# Shaping an antibody against a Pseudidiomarina Fe-S metabolism protein

A lone cysteine sits in a loop at this site, flanked by a histidine and glutamates, near a helical surface bearing arginines and alanines. The target is an Fe-S metabolism associated domain-containing protein from Pseudidiomarina, and the binder is an antibody Fv. All structures and binding changes here are computed, not measured.

Target: MVYGKLNESDLLALQTAAQAQPQRLKFVIAQAANLPAFADALRVPANEVHGCEAQVWLVCSWQQKQMQLQLDSASRVVKGLLALIYQALHGATPAQVNAFDLDALLAALGLQDMVSVSRRNGLRAVVAAIQAQAMTS

Starting design: VH: QVQLVQSGAEVKKPGASVKVSCKASGYNFKYNFMHWVRQAPGQGLEWMGYIFPFDGFTEYNQKFKDRVTMTRDTSTSTVYMELSSLRSEDTAVYYCARLSSGPNENDYWGQGTLVTVSS VL: DVVMTQSPLSLPVTLGQPASISCRSSQSLVDVDGEIFLHWFQQRPGQSPRRLIYKLSERSSGVPDRFSGSGSGTDFTLKISRVEAEDVGVYYCSQFLELPYTFGGGTKVEIK

Predicted starting complex, target first:
Amino acid sequence: MVYGKLNESDLLALQTAAQAQPQRLKFVIAQAANLPAFADALRVPANEVHGCEAQVWLVCSWQQKQMQLQLDSASRVVKGLLALIYQALHGATPAQVNAFDLDALLAALGLQDMVSVSRRNGLRAVVAAIQAQAMTS
Amino acid sequence: QVQLVQSGAEVKKPGASVKVSCKASGYNFKYNFMHWVRQAPGQGLEWMGYIFPFDGFTEYNQKFKDRVTMTRDTSTSTVYMELSSLRSEDTAVYYCARLSSGPNENDYWGQGTLVTVSS
Amino acid sequence: DVVMTQSPLSLPVTLGQPASISCRSSQSLVDVDGEIFLHWFQQRPGQSPRRLIYKLSERSSGVPDRFSGSGSGTDFTLKISRVEAEDVGVYYCSQFLELPYTFGGGTKVEIK
């Protein structure tokens, strides 16, 4: 079971918050507040993730051997899902990034059936891009 | 200058298999889904499935799930589609395509590969 | 599977005149964000297909503004405001919301 830097307590808190929302969509949109502001200057073609149905911007770097993520999307639902990836991987070690399983996280939060195939494929491309950065370390 | 170059036409007998290749260039091969779409003579388009080259993740049209296999070789930027237990109704042009996934990207399609199944 | 039904199957048109192609889906193509995962493809004679319209109404790069898409959850229209000779070909609607992805049967546009 691989949830990046989310420990058992962190995962339980997210599960509880998701279960408190009868419409899972509201839980996802609420997560967008956990995504830090994204600088307008970084919304450039070089930072776009290709393969996503919505516009997604990604900036990865390393600080003290921990992943530093900046993420944004024009779609509210995608932004909420990116916030979940951010909570799992921002500050994560290379080993945690490489072992991260997006499908497992979505299943653990009861989101697997509510996210369309196109959006899951876009998030797969985002996670792949993040994991590629960890493989070069 | 994105290019998708497919292998040449094939003639097969019923019950055989065919493996069509699609070599990609001019874009980031690993992080873009590659689709396979076929078109029987005088007919419309039929989606067969896709592969994500980074990890080899696939989804197939259930119509083909026991007969189709999609693979990739990241070192040559090439995807493969293999269709087994061929029937005459599998006679078609087979396209690989990198379909647009955002408002600022175009589709890119291979030139198509004619597969003829006849006894 | 989501069934995509196009009409007409054949559409003879006069150069410079408008053309309209209808598409209907067997279920709603609206996702949870309110986006509509309906696309239009064009296949010119002897060529591979290409996407003209992305998510209902967004033209792909290089597609002339004489092409427009519109519709609602299950009923969709592609319009060509002034048909040109290069517009000859077969047009397909498609849905990319649910697997398997499916296409309409096509509408053949010809100059009469």

Binder residues are marked HC (heavy chain) or LC (light chain), numbered sequentially along each chain; unmarked residues are the target's. Each candidate is made from, and compared with, the incumbent, the best design so far.

## 1. What is the expected binding outcome of HC F33N with LC D33W/F37Y/F96Y?

Binding is probably unchanged, so the starting design stays. In CDR-L1, LC Trp33 trades a salt bridge with Arg119 for packing against Leu25, Val28 and Met114, and LC Tyr37 hydrogen-bonds to Ser116. LC Tyr96 settles against Ser118, while HC Asn33 mostly loses touch with Asn121. Gains and losses may cancel.

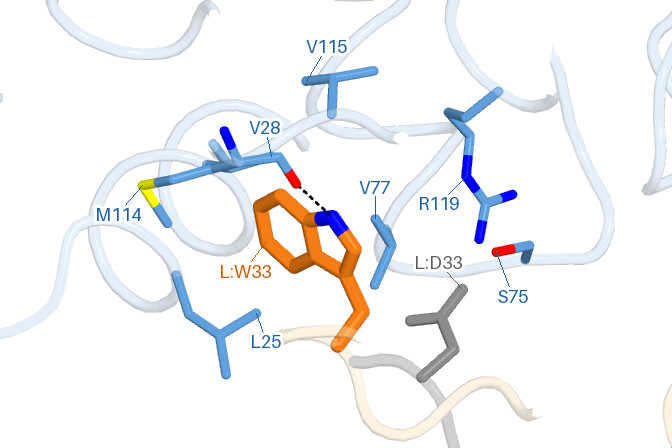
LC D33W near Leu25, Val28, Val77, Met114 and Arg119, with the old side chain gray, the new one orange and target residues blue. Dashes in these pictures mark polar contacts in a single prediction; only those that persist from model to model count as bonds in the text.

## 2. What does HC F57Y do to binding?

It is predicted to impair binding and is dropped. Either ring at this CDR-H2 position lies against Arg124, so the contacts do not explain the loss.

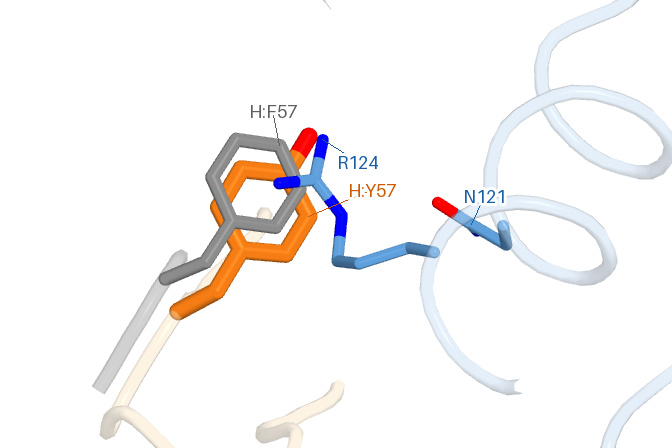
HC F57Y beside Asn121 and Arg124.

## 3. Does HC F33Y give the target a stronger partner than the incumbent?

No, a weaker one is predicted. The CDR-H1 ring still rests on Asn121 and adds hydrogen bonds to that residue, backbone included. These may not repay the cost of stripping water from the hydroxyl. HC Phe33 stays.

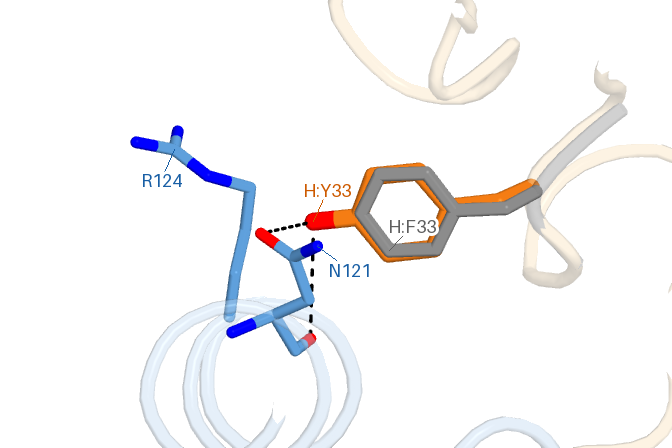
HC F33Y with Asn121 and Arg124.

## 4. Does HC F54Y aid or compromise recognition of the target?

Neither: predicted recognition is unaffected, and the incumbent stands. Both rings cover Ala128 from CDR-H2, and the hydroxyl adds no evident interaction.

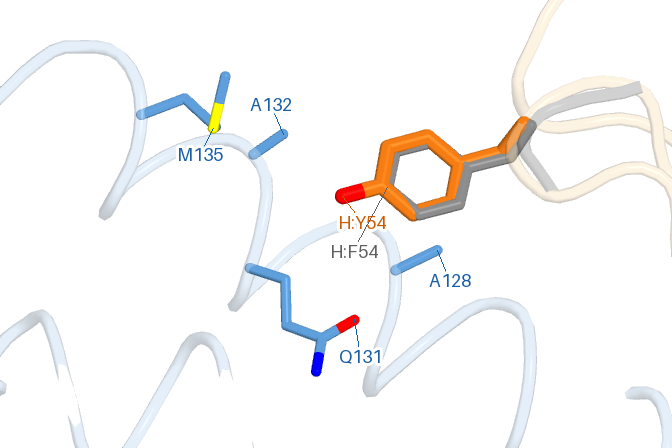
HC F54Y near Ala128, Gln131, Ala132 and Met135.

## 5. What binding outcome is expected from HC Y50D?

Probably much diminished binding, so it is discarded. HC Tyr50 in CDR-H2 hydrogen-bonds to Asn121, which the short aspartate hardly reaches. HC Glu59 picks up a bond to Asn121, suggesting that a substitute bond cannot make up for replacing the ring with a charge.

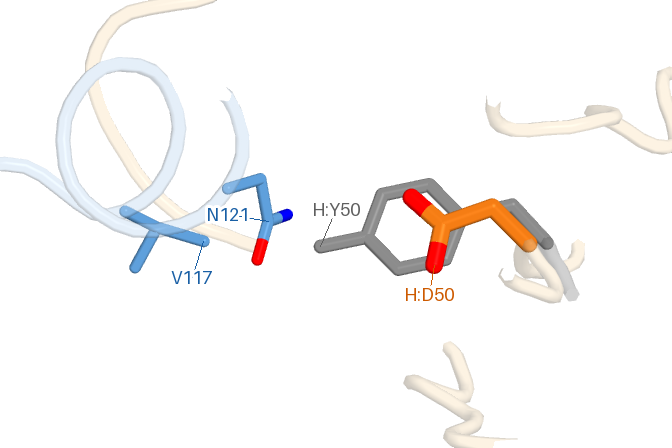
HC Y50D beside Val117 and Asn121.

## 6. How does HC S101F/N104R with LC D33E/F37Y affect binding?

It enhances predicted binding and becomes the incumbent. In CDR-H3, HC Asn104 only grazed Gln55; the longer, positive HC Arg104 packs there, forms a salt bridge with Glu48 and bonds to the Ala54 backbone. HC Phe101 gives up serine's contacts with Gly51 and Cys52 and its bond to Glu53. LC Glu33 preserves the Arg119 salt bridge, and LC Tyr37 keeps Ser118 but leaves Glu53. The arginine is a plausible contributor, though this candidate cannot separate the mutations.

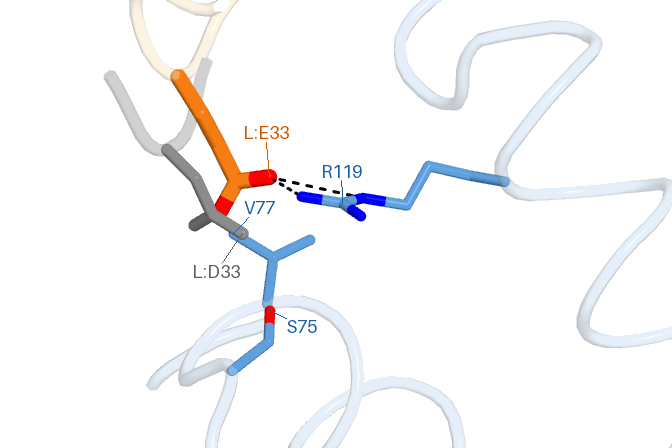
LC D33E with Ser75, Val77 and Arg119.

## 7. Does HC Y31E/F52M/F54Y with LC V32I make a stronger partner?

No, a far weaker one is predicted, and the incumbent remains. HC Glu31 shifts from Ala128 to Ala129, and HC Met52 also loses Ala128. HC Tyr54 bonds to the Gln131 backbone and LC Ile32 sits closer to Leu25 and Met114. Removing two rings from the alanine patch may outweigh these gains.

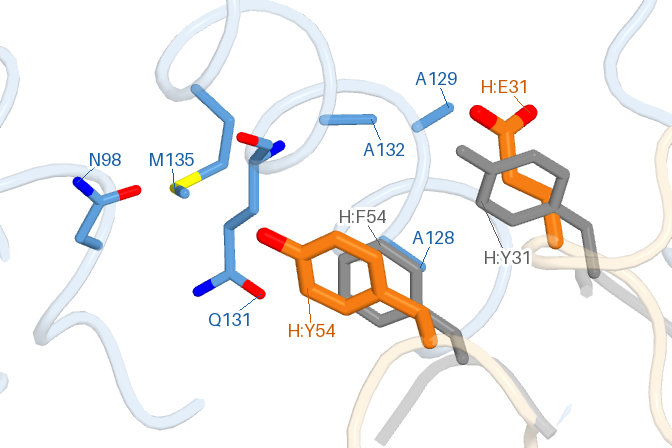
HC Y31E/F54Y near Ala128, Ala129, Gln131 and Ala132.

## 8. Does HC Y50N/F54D/R104A/E105G aid or compromise recognition?

Predicted recognition is severely compromised, and the candidate is dropped. No reliable pose emerges, so its contacts are unknown. The replaced side chains had engaged Asn121, the alanine patch, Glu48 and His50, so several anchors presumably go at once.

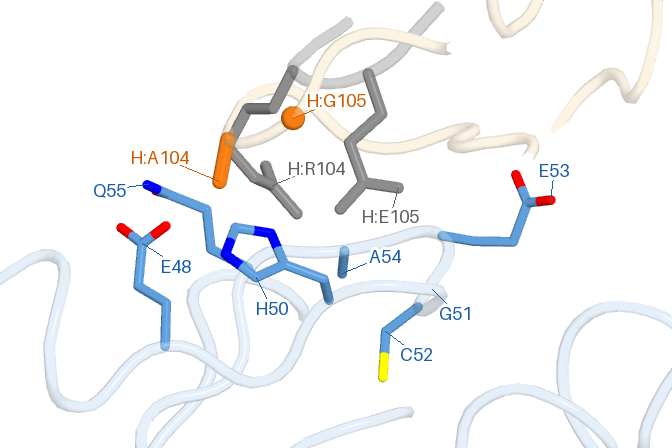
HC R104A/E105G by the loop from Glu48 to Gln55.

## 9. What is the expected binding outcome of HC N32F?

Probably improved binding, and the mutation is carried forward. Asparagine at this CDR-H1 position merely brushes His50 and Gly51, whereas phenylalanine packs against both. Glycine's lack of a side chain plausibly lets the ring come close. Neighbouring HC Tyr31 also gains contact with Ala132.

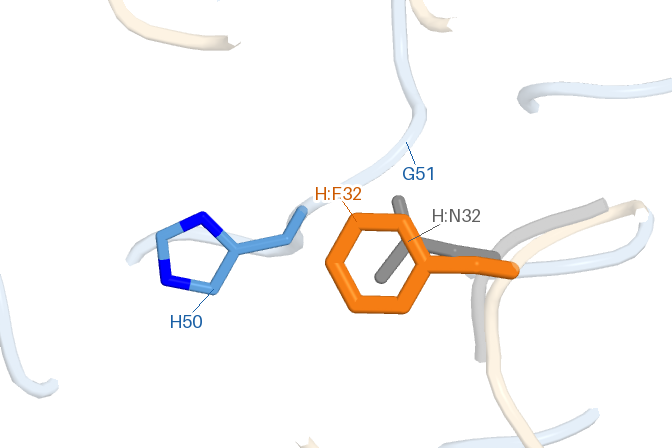
HC N32F with His50 and Gly51.

## 10. What does HC S100T do to binding?

It enhances modelled binding and joins the incumbent. This CDR-H3 residue has only glancing contact, first with Gly51 and now with Glu53, but adjacent HC Phe101 gains a backbone hydrogen bond with Glu53. The branched threonine may act indirectly by steadying the loop.

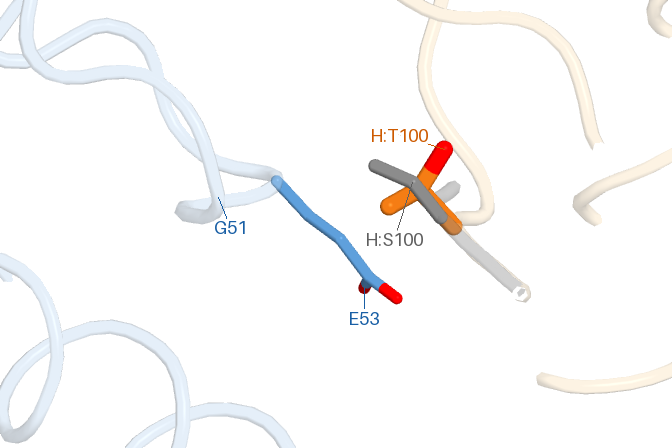
HC S100T near Gly51 and Glu53.

## 11. Does HC Y31A/F33Y/D55W/F101E give the target a stronger partner?

No, the prediction is for a much weaker one, so it is set aside. HC Ala31 loses Ala128, and HC Trp55 exchanges the Arg124 salt bridge for broader packing and a bond to Gln131. HC Glu101 leaves Glu53 to bond with Ser118 and Asn121, while HC Tyr33, unfavorable on its own earlier, bonds to Asn121 and Arg124. The new contacts apparently cannot replace the old.

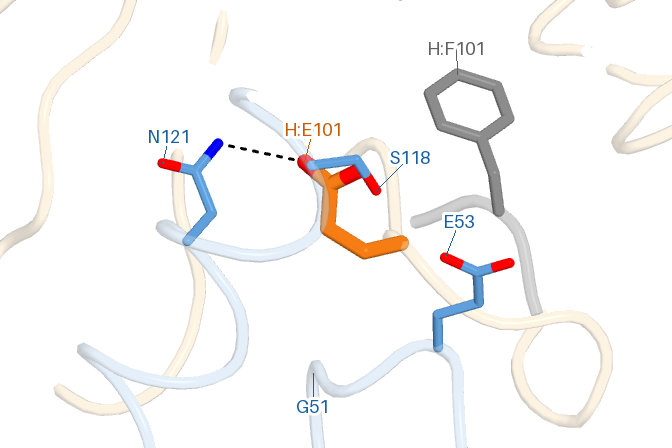
HC F101E among Gly51, Glu53, Ser118 and Asn121, with the old binder laid onto the new pose.

## 12. Does LC L97Y aid or compromise recognition?

Recognition is expected to be unaffected, and LC Leu97 stays. In CDR-L3, leucine skims Ser116 and Val117 and tyrosine skims only Val117, so the position seems peripheral.

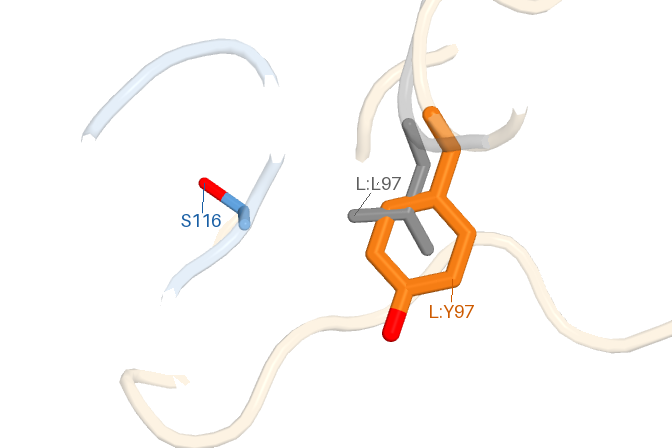
LC L97Y near Ser116.

## 13. What binding outcome is expected from HC F54Y/F101D with LC V32S/Y101F?

Probably diminished binding, leaving the incumbent in place. HC Phe54 by now spans Ala128, Gln131, Ala132 and Met135, but tyrosine keeps only Ala128. LC Ser32 loosens from Leu25. HC Asp101 bonds to Ser118 yet puts negative charge beside Glu53, and LC Phe101 gains Val117. Lost nonpolar packing and charge repulsion could both contribute.

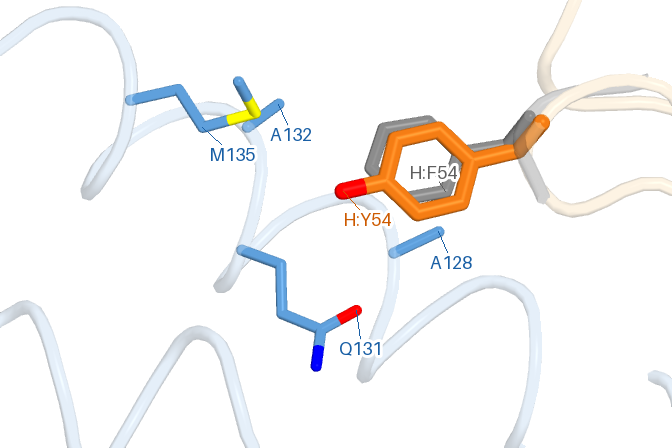
HC F54Y against Ala128, Gln131, Ala132 and Met135.

## 14. How does HC D55N affect binding?

It greatly impairs predicted binding and is rejected. HC Asp55 in CDR-H2 forms a salt bridge with Arg124; asparagine, similar in size but neutral, holds no lasting contact. Although LC Asp31 gains a bridge to Arg119, the charge facing Arg124 appears hard to replace.

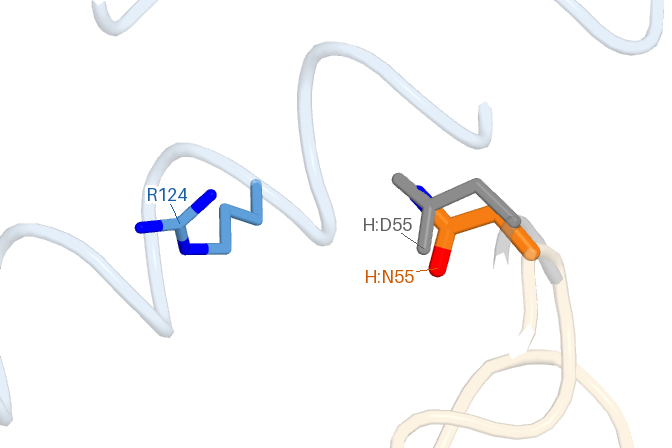
HC D55N beside Arg124.

## 15. Does HC F32Q/F57N/F101S with LC E33D make a stronger partner?

No, a far weaker one is expected, and nothing is kept. HC Gln32 loses Gly51, HC Asn57 leaves Arg124, and HC Ser101 lacks the Glu53 bond. The shorter LC Asp33 retains Arg119 but misses Ser75. The HC Asp55 salt bridge and two backbone bonds from HC Arg104 also vanish, suggesting that the rings help position their neighbours.

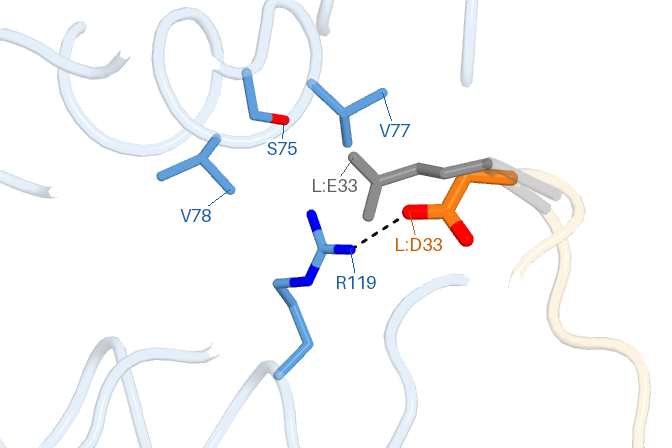
LC E33D with Ser75, Val77 and Arg119.

## 16. Does HC R104N aid or compromise recognition?

Modelled recognition is badly compromised, so the arginine stays. It pairs with Glu48 and bonds to the backbone of Cys52, Glu53 and Ala54, whereas asparagine manages just a hydrogen bond to Glu48. HC Phe101 loses its Glu53 bond too. This isolated reversal suggests that arginine's reach and charge secure the loop.

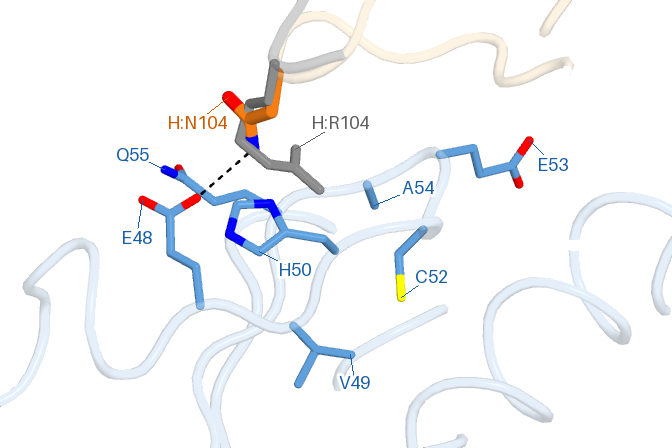
HC R104N by Glu48, Cys52, Glu53 and Ala54.

## Which design comes out best, and what does the target want?

Candidate 10 is the best overall, carrying HC N32F/S100T/S101F/N104R and LC D33E/F37Y. Its predicted binding is far better than the starting design's, with a confidently modelled interface.

Final design: VH: QVQLVQSGAEVKKPGASVKVSCKASGYNFKYFFMHWVRQAPGQGLEWMGYIFPFDGFTEYNQKFKDRVTMTRDTSTSTVYMELSSLRSEDTAVYYCARLTFGPRENDYWGQGTLVTVSS VL: DVVMTQSPLSLPVTLGQPASISCRSSQSLVDVEGEIYLHWFQQRPGQSPRRLIYKLSERSSGVPDRFSGSGSGTDFTLKISRVEAEDVGVYYCSQFLELPYTFGGGTKVEIK

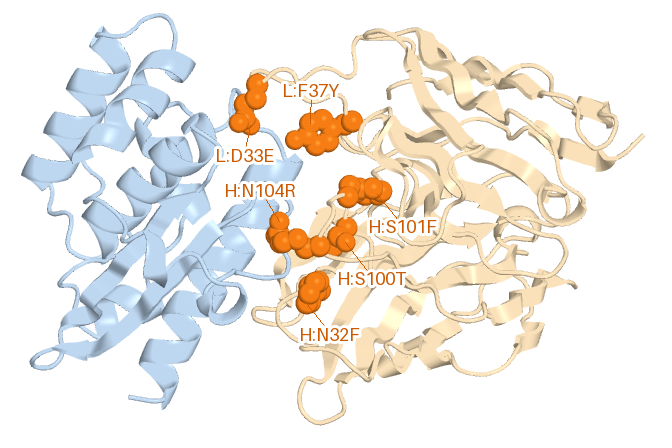
The whole final complex, target pale blue and binder pale orange, with side chains that differ from the start as orange spheres.

At the cysteine loop, the predictions favor a long positive side chain, HC Arg104, for Glu48 and the backbone, a ring at HC 32 over His50 and Gly51, and threonine at HC 100. HC Glu105 bonds to His50 and LC Lys55 pairs with Glu53, though neither is tested alone.

On the helical surface, they favor negative charge at HC 55 for Arg124, tyrosine at HC 50 for Asn121, and phenylalanine over tyrosine at HC 33 and HC 57. Less certainly, they support rings at HC 31, 52 and 54 over the alanines, with LC Glu33 facing Arg119.

They argue against neutralizing HC Asp55 or HC Arg104, swapping interface rings for small or charged side chains, and assuming that an extra hydrogen bond improves a design.